# Tuning a minibinder against Csm2

The target was Csm2 from Archaeoglobales, a small subunit of type III CRISPR interference complexes. The binding site was a mostly helical surface, rich in lysine and arginine, and the starting design was a helical minibinder of 80 residues.

Target sequence: MSEFVELFEKGDFVELGLEIYNEFKRIDKDKRIPRNKKYETKYNTVIKKLTEKYDPVRKSEDFFKLNDWDINKLSFIIATDSVARSLKTSQIRRILNMSTAIYRKIKEQKSGQSVTREITKLSYTLAYTLGRHKELEPLARVLNKAVSKLNDEKDYVKVHDFLQAVVAYHKLLGGD

Starting binder: MTPEEYREILEAAREVLRELLARARARGGDNEDLEDDIEDQIDFIDFLIDMSYNGDFNDAEDLEEPLAYLEELRDRLEAQ

The predicted pose of the binder on its target:
Amino acid sequence: MSEFVELFEKGDFVELGLEIYNEFKRIDKDKRIPRNKKYETKYNTVIKKLTEKYDPVRKSEDFFKLNDWDINKLSFIIATDSVARSLKTSQIRRILNMSTAIYRKIKEQKSGQSVTREITKLSYTLAYTLGRHKELEPLARVLNKAVSKLNDEKDYVKVHDFLQAVVAYHKLLGGD
Amino acid sequence: MTPEEYREILEAAREVLRELLARARARGGDNEDLEDDIEDQIDFIDFLIDMSYNGDFNDAEDLEEPLAYLEELRDRLEAQ
Repeated sequence: MSEFVELFEKGDFVELGLEIYNEFKRIDKDKRIPRNKKYETKYNTVIKKLTEKYDPVRKSEDFFKLNDWDINKLSFIIATDSVARSLKTSQIRRILNMSTAIYRKIKEQKSGQSVTREITKLSYTLAYTLGRHKELEPLARVLNKAVSKLNDEKDYVKVHDFLQAVVAYHKLLGGD
Repeated sequence: MTPEEYREILEAAREVLRELLARARARGGDNEDLEDDIEDQIDFIDFLIDMSYNGDFNDAEDLEEPLAYLEELRDRLEAQ
């Protein structure tokens, strides 16, 4: 069992994130690894091992049944893959700011029409951004699936919590 | 705010970004990342204008993030 998998199962995401950050930097600086092989190397060294123990595709199918620790694990894997793909902070921040607008309206107990409109804007922005930035694909896949299965608008808070965690881990992992 | 007022602000922002892009290109050095980010923001503003004509993204709240990021891009250029 790899050191990364052991830390992941223990939930020690700060230490795991620092270890992965160092490994990603090592791969980035290794001139023997061609630029077009950097992602594949990061995937095989780190991400594949984590996803074999915790499959983000399968877990996101029942997103709203996930407990808080599952949300943390899912967000960490998505952030790791996003950093490995070189997803920029600016793209995640654009999405987070829209999600914050949704979250604020829920906390203000505004009508469902107002919240639904903001969720629609998020969906349009995800589709647009993915068309220009394929590195968004892991994050967009989870968000689109979660939004499509959203029954009660108050449950969007869990989507917002997931996205906040992705942003935090993206920065820990050395996201630009 | 009217859709026309919303789009006028976006069009003004797009012109500011075009000026920033021209300045970034003129400076030389390793500005490719900044130029790419400015170009991406121009394309995003074009997207917002298109969605406005379709009846979406016409609220003052929808301008907050795009304008804030424009100012960040300006600050990055001026810090050089």

All structures and binding effects described here were computed, and none should be taken as an experimental result. Each candidate was built from the baseline, the best design up to that point, and compared with it. Residues mentioned with numbers below 80 belong to the binder, and those above 80 to the target.

## 1. D33K/Q41R

With D33K/Q41R, both in binder helix 2, predicted affinity fell. D33 had only grazed target K88, and K33 formed a salt bridge with target D176. However, Q41 had hydrogen-bonded to target R94, whereas R41 put a positive charge beside it. That repulsion may have outweighed the new bridge, though neither mutation was tested alone.

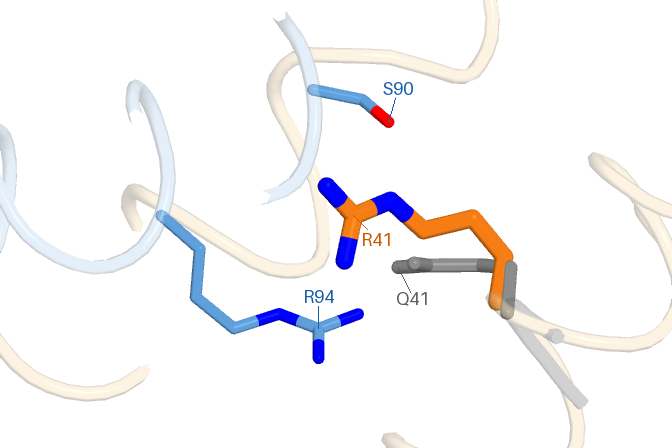
Q41R near target S90 and R94, with the old side chain in gray, the new one in orange and target residues in blue. Here and below, any dashes link polar atoms that lie close in one sampled model; the text counts only contacts that most of the models share.

## 2. F44V

F44V, in helix 2, was predicted to be very harmful. F44 had rested against target R94 and Y128, with a backbone hydrogen bond to Y128. With valine, no reliable binding arrangement emerged, suggesting that its short, branched side chain could not replace the ring's broad contact surface.

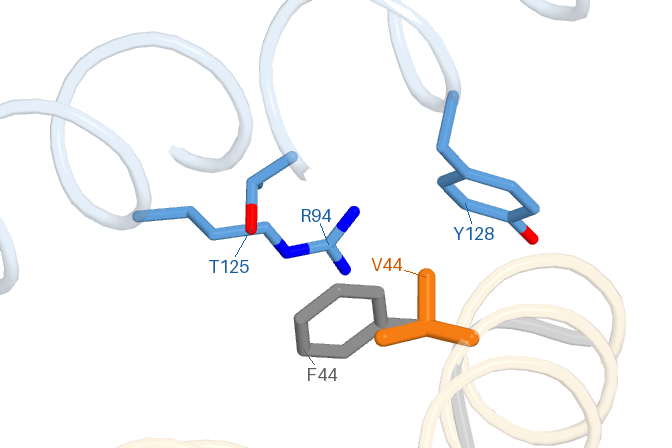
F44V laid onto the earlier design's pose, with target R94, T125 and Y128.

## 3. F47Y

Predicted affinity was lower for F47Y, also in helix 2. Phenylalanine had packed against target Y124, T125 and Y128. Tyrosine added a hydrogen bond to T125 but lost Y124, while binder E65 gained a salt bridge with target R93. The new polar contacts apparently did not repay the lost aromatic packing.

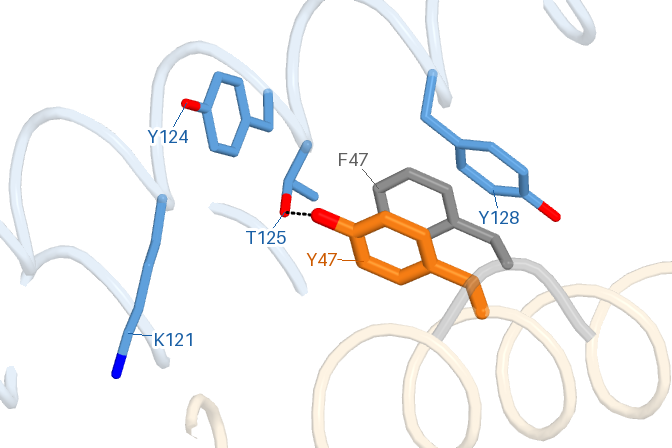
F47Y among target K121, Y124, T125 and Y128.

## 4. D62F

D62F, in helix 3, made predicted affinity rise sharply. D62 had formed a salt bridge with target K121 but sat near the like-charged E118. F62 instead nestled among target M98, A101, I102, K105 and K121.

Lysine's long hydrocarbon stem can line a hydrophobic patch, so the ring probably gained by covering this surface while removing a repulsion. Binder F44, D56 and D59 also picked up packing against target M98, Y124 and K105, respectively, although D59 lost its bridge to K121. This candidate became the baseline.

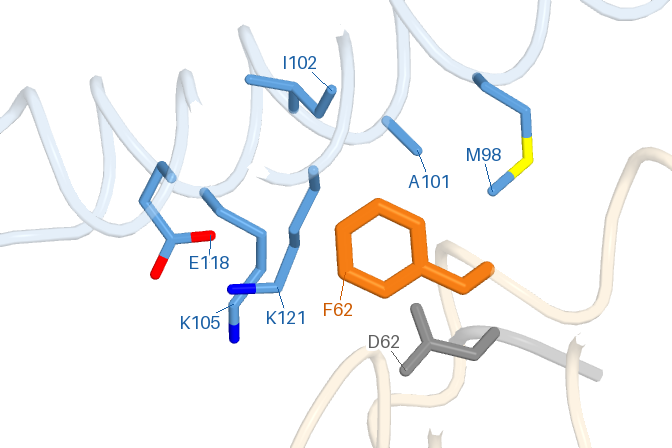
D62F with target M98, A101, I102, K105, E118 and K121.

## 5. D37E/E65L

The D37E/E65L candidate was much less likely to bind, by the model. In helix 2, the longer E37 lost aspartate's salt bridge with target K88. In helix 3, L65 still touched target N97 but gave up glutamate's packing and salt bridge with R94. Binder D56 and F57 also lost contact with target Y124. Either mutation, or both, could have been responsible.

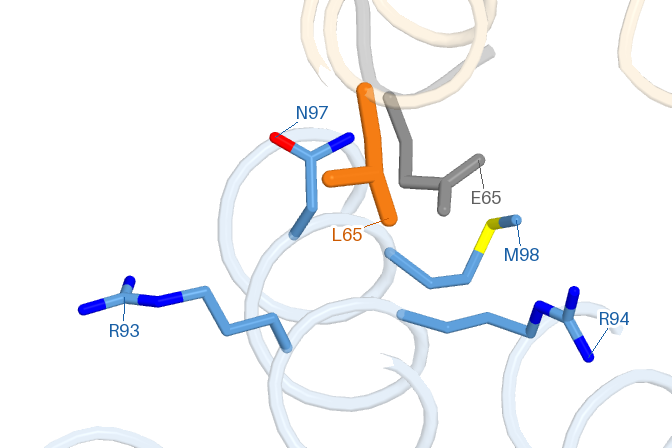
E65L beside target R93, R94, N97 and M98.

## 6. D40E/E64K

The predicted effect of D40E/E64K was negative. D40, in helix 2, had hydrogen-bonded to target Q91 and H133 and formed salt bridges with R94 and R132. E40 kept only R132 and H133. In helix 3, K64 turned a salt bridge with target R104 into a pairing of like charges.

Binder E61 picked up a bridge to R104, but E65 lost its bridge to R94. Both a poorer fit and charge repulsion plausibly contributed.

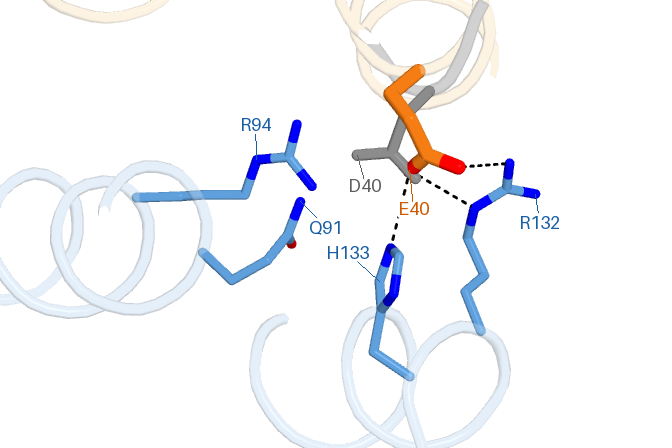
D40E with target Q91, R94, R132 and H133.

## 7. E65D

E65D, in helix 3, lowered predicted affinity. The shorter acid hydrogen-bonded to target N97 but no longer reached R94. Binder F44, F57 and E61 also lost packing against target M98, Y124 and R104, respectively, so the cost may have been spread across the interface.

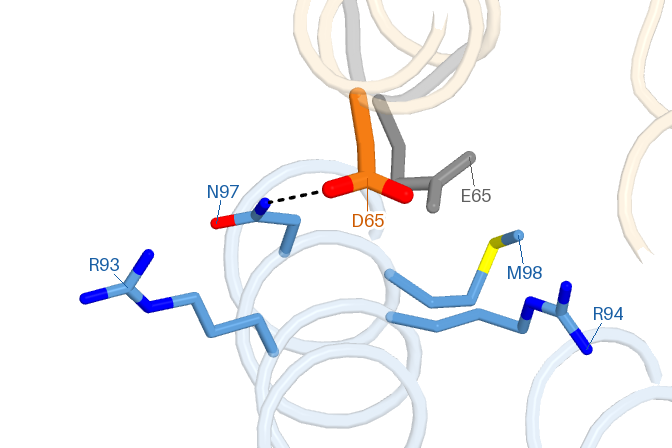
E65D near target R93, R94, N97 and M98.

## 8. E61K/F62H

For E61K/F62H, in helix 3, predicted affinity fell steeply. E61 had lain against target A101, R104 and K105, while K61 merely brushed R104. H62 hydrogen-bonded to target N97 but retained only A101 from phenylalanine's patch.

Binder F47 and D56 lost target Y124, and F44 lost its backbone hydrogen bond to Y128. A smaller, more polar ring and an added positive charge both seemed ill suited here, though their effects could not be separated.

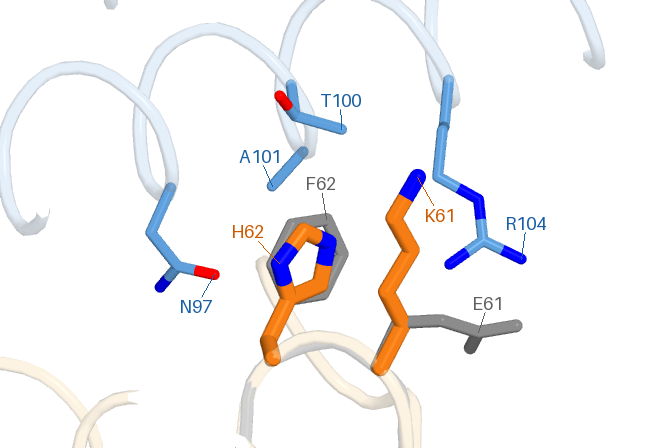
E61K/F62H with target N97, T100, A101 and R104, the old binder laid onto the new pose.

## 9. D43Y/E65R

D43Y/E65R had a strongly negative predicted effect. In helix 2, Y43 preserved the backbone hydrogen bond to target Y128 and the packing against R132, but could not form aspartate's salt bridge with R132. R65, in helix 3, kept N97 and lost R94.

Binder F47 gained packing with target T125, and E61 a bridge to R104. These apparently could not offset the removal of acids facing a basic surface.

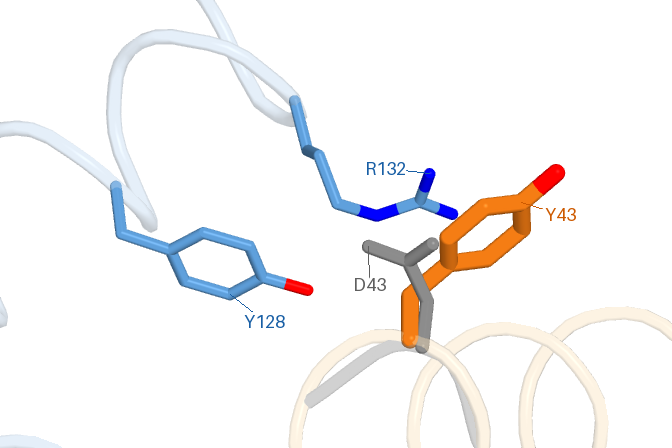
D43Y beside target Y128 and R132.

## 10. D37E/D40P

Predicted affinity was far lower with D37E/D40P, in helix 2. The aspartates had engaged target K88, Q91, R94, R132 and H133, and the model could not place the mutant with confidence. Proline lacks both a charge and the backbone NH that sustains a helix, making it a likely culprit, but D37E may also have contributed.

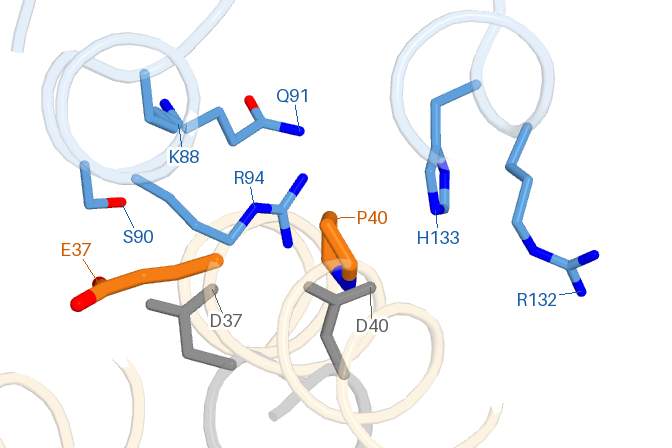
D37E/D40P with target K88, S90, Q91, R94, R132 and H133.

## 11. E65D/Y69Q

E65D/Y69Q, in helix 3, was predicted to be helpful. Y69 had simply rested on target S90, and Q69 kept that contact while adding a hydrogen bond to the S90 backbone. D65 packed against target R94 and N97 and hydrogen-bonded to N97, without glutamate's salt bridge. Binder Q41 lost its hydrogen bond to R94.

Because E65D alone had been predicted to harm this same baseline, the gain pointed to glutamine's flexible amide, either by itself or in partnership with D65. Both mutations entered the baseline.

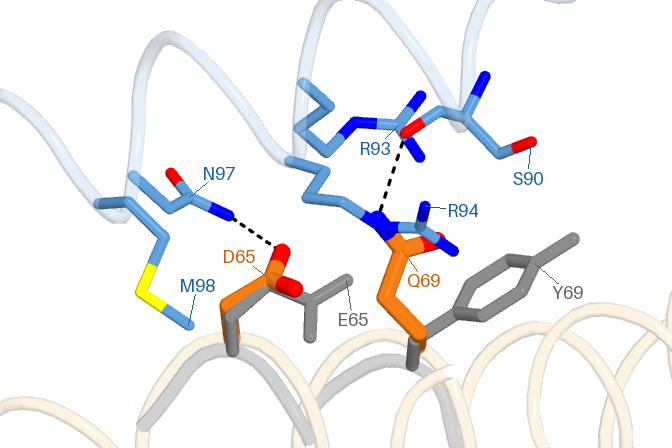
E65D/Y69Q with target S90, R93, R94, N97 and M98.

## 12. D56L

D56L, in the loop between helices 2 and 3, left predicted affinity about the same. D56 had only skimmed target K121 and Y124. Leucine packed against Y124, but binder M51 and F57 lost that contact, so one interaction seemingly replaced others. The baseline kept D56.

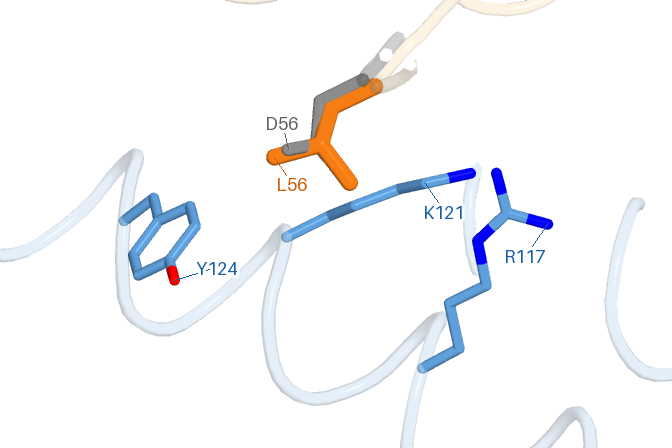
D56L near target R117, K121 and Y124.

## 13. F44R/E61R

By the model, F44R/E61R was far less likely to bind. F44 had covered target R94 and Y128, and E61 had touched A101 and K105. No dependable pose remained to inspect. Losing the ring and bringing arginines toward a positive surface were both plausible causes.

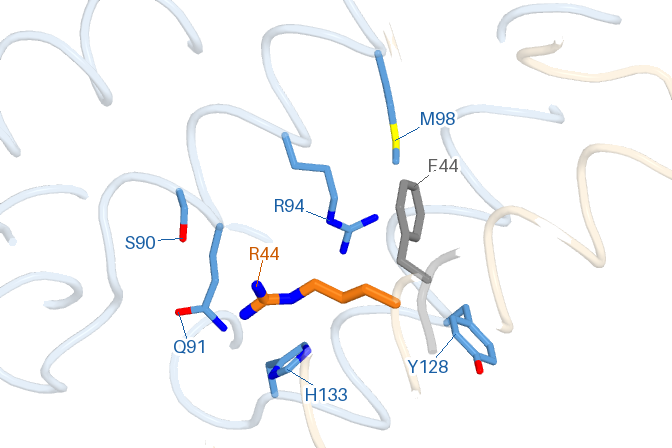
F44R with target S90, Q91, R94, M98, Y128 and H133.

## 14. R74E

R74E, late in helix 3, was predicted to be harmless but brought no clear gain. Neither side chain made lasting contact with the target, suggesting that extra negative charge did little without a nearby partner. The baseline kept R74.

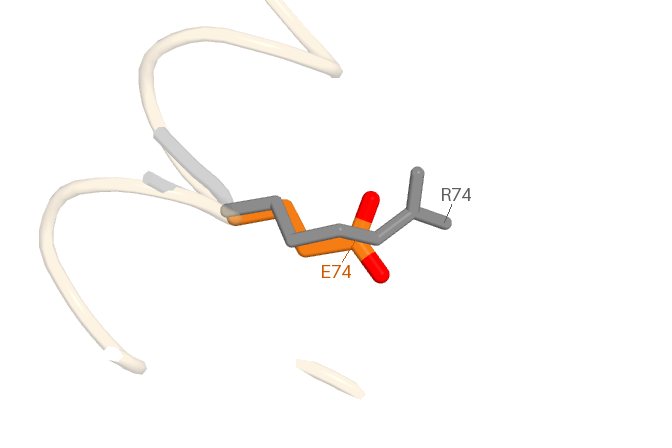
R74E, with no target residue close enough to be drawn.

## 15. D40T

With D40T, in helix 2, predicted affinity fell. The short, uncharged threonine only grazed target Q91, R94, Y128 and H133, losing aspartate's hydrogen bonds and salt bridges. This single mutation supported the inference that the carboxylate itself mattered here.

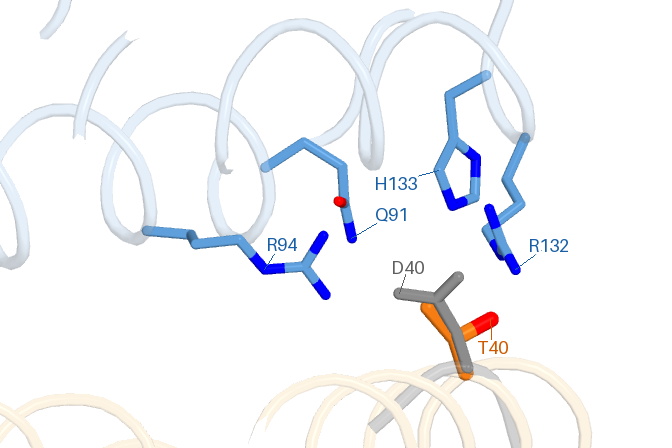
D40T among target Q91, R94, R132 and H133.

## The best design

The best design was candidate 11, carrying D62F/E65D/Y69Q. Its predicted affinity was much higher than that of the starting binder, and its interface was modelled with confidence.

Final binder: MTPEEYREILEAAREVLRELLARARARGGDNEDLEDDIEDQIDFIDFLIDMSYNGDFNDAEFLEDPLAQLEELRDRLEAQ

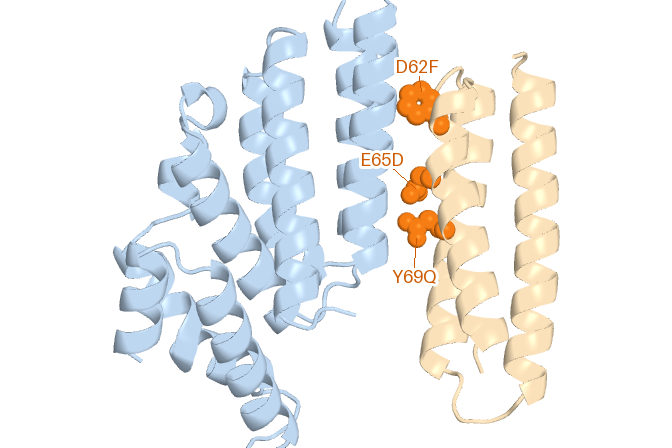
The final complex, with the target in pale blue, the binder in pale orange and the side chains that differ from the start as orange spheres.

## What the predictions favored

The predictions favored a hydrophobic center bordered by well-placed acids. Phenylalanine suited binder position 44 against target R94 and Y128, position 47 against Y124 and Y128, and position 62 against the patch around M98, A101 and I102. Binder M51 and F57 added packing on target Y124.

Among the acids, binder D40 had the most direct support, linking target Q91, R94, R132 and H133. Binder D37, D43 and E64 paired with target K88, R132 and R104, respectively, although they were changed only alongside other mutations. Binder Q69 was favored for reaching the backbone of target S90, and D65 was favored only in its company.

The model disfavored shrinking the central rings or making them more polar, as well as candidates that lengthened the interface aspartates, put proline in helix 2 or placed positive charges near the target's arginines. A new contact was not enough when it displaced existing ones.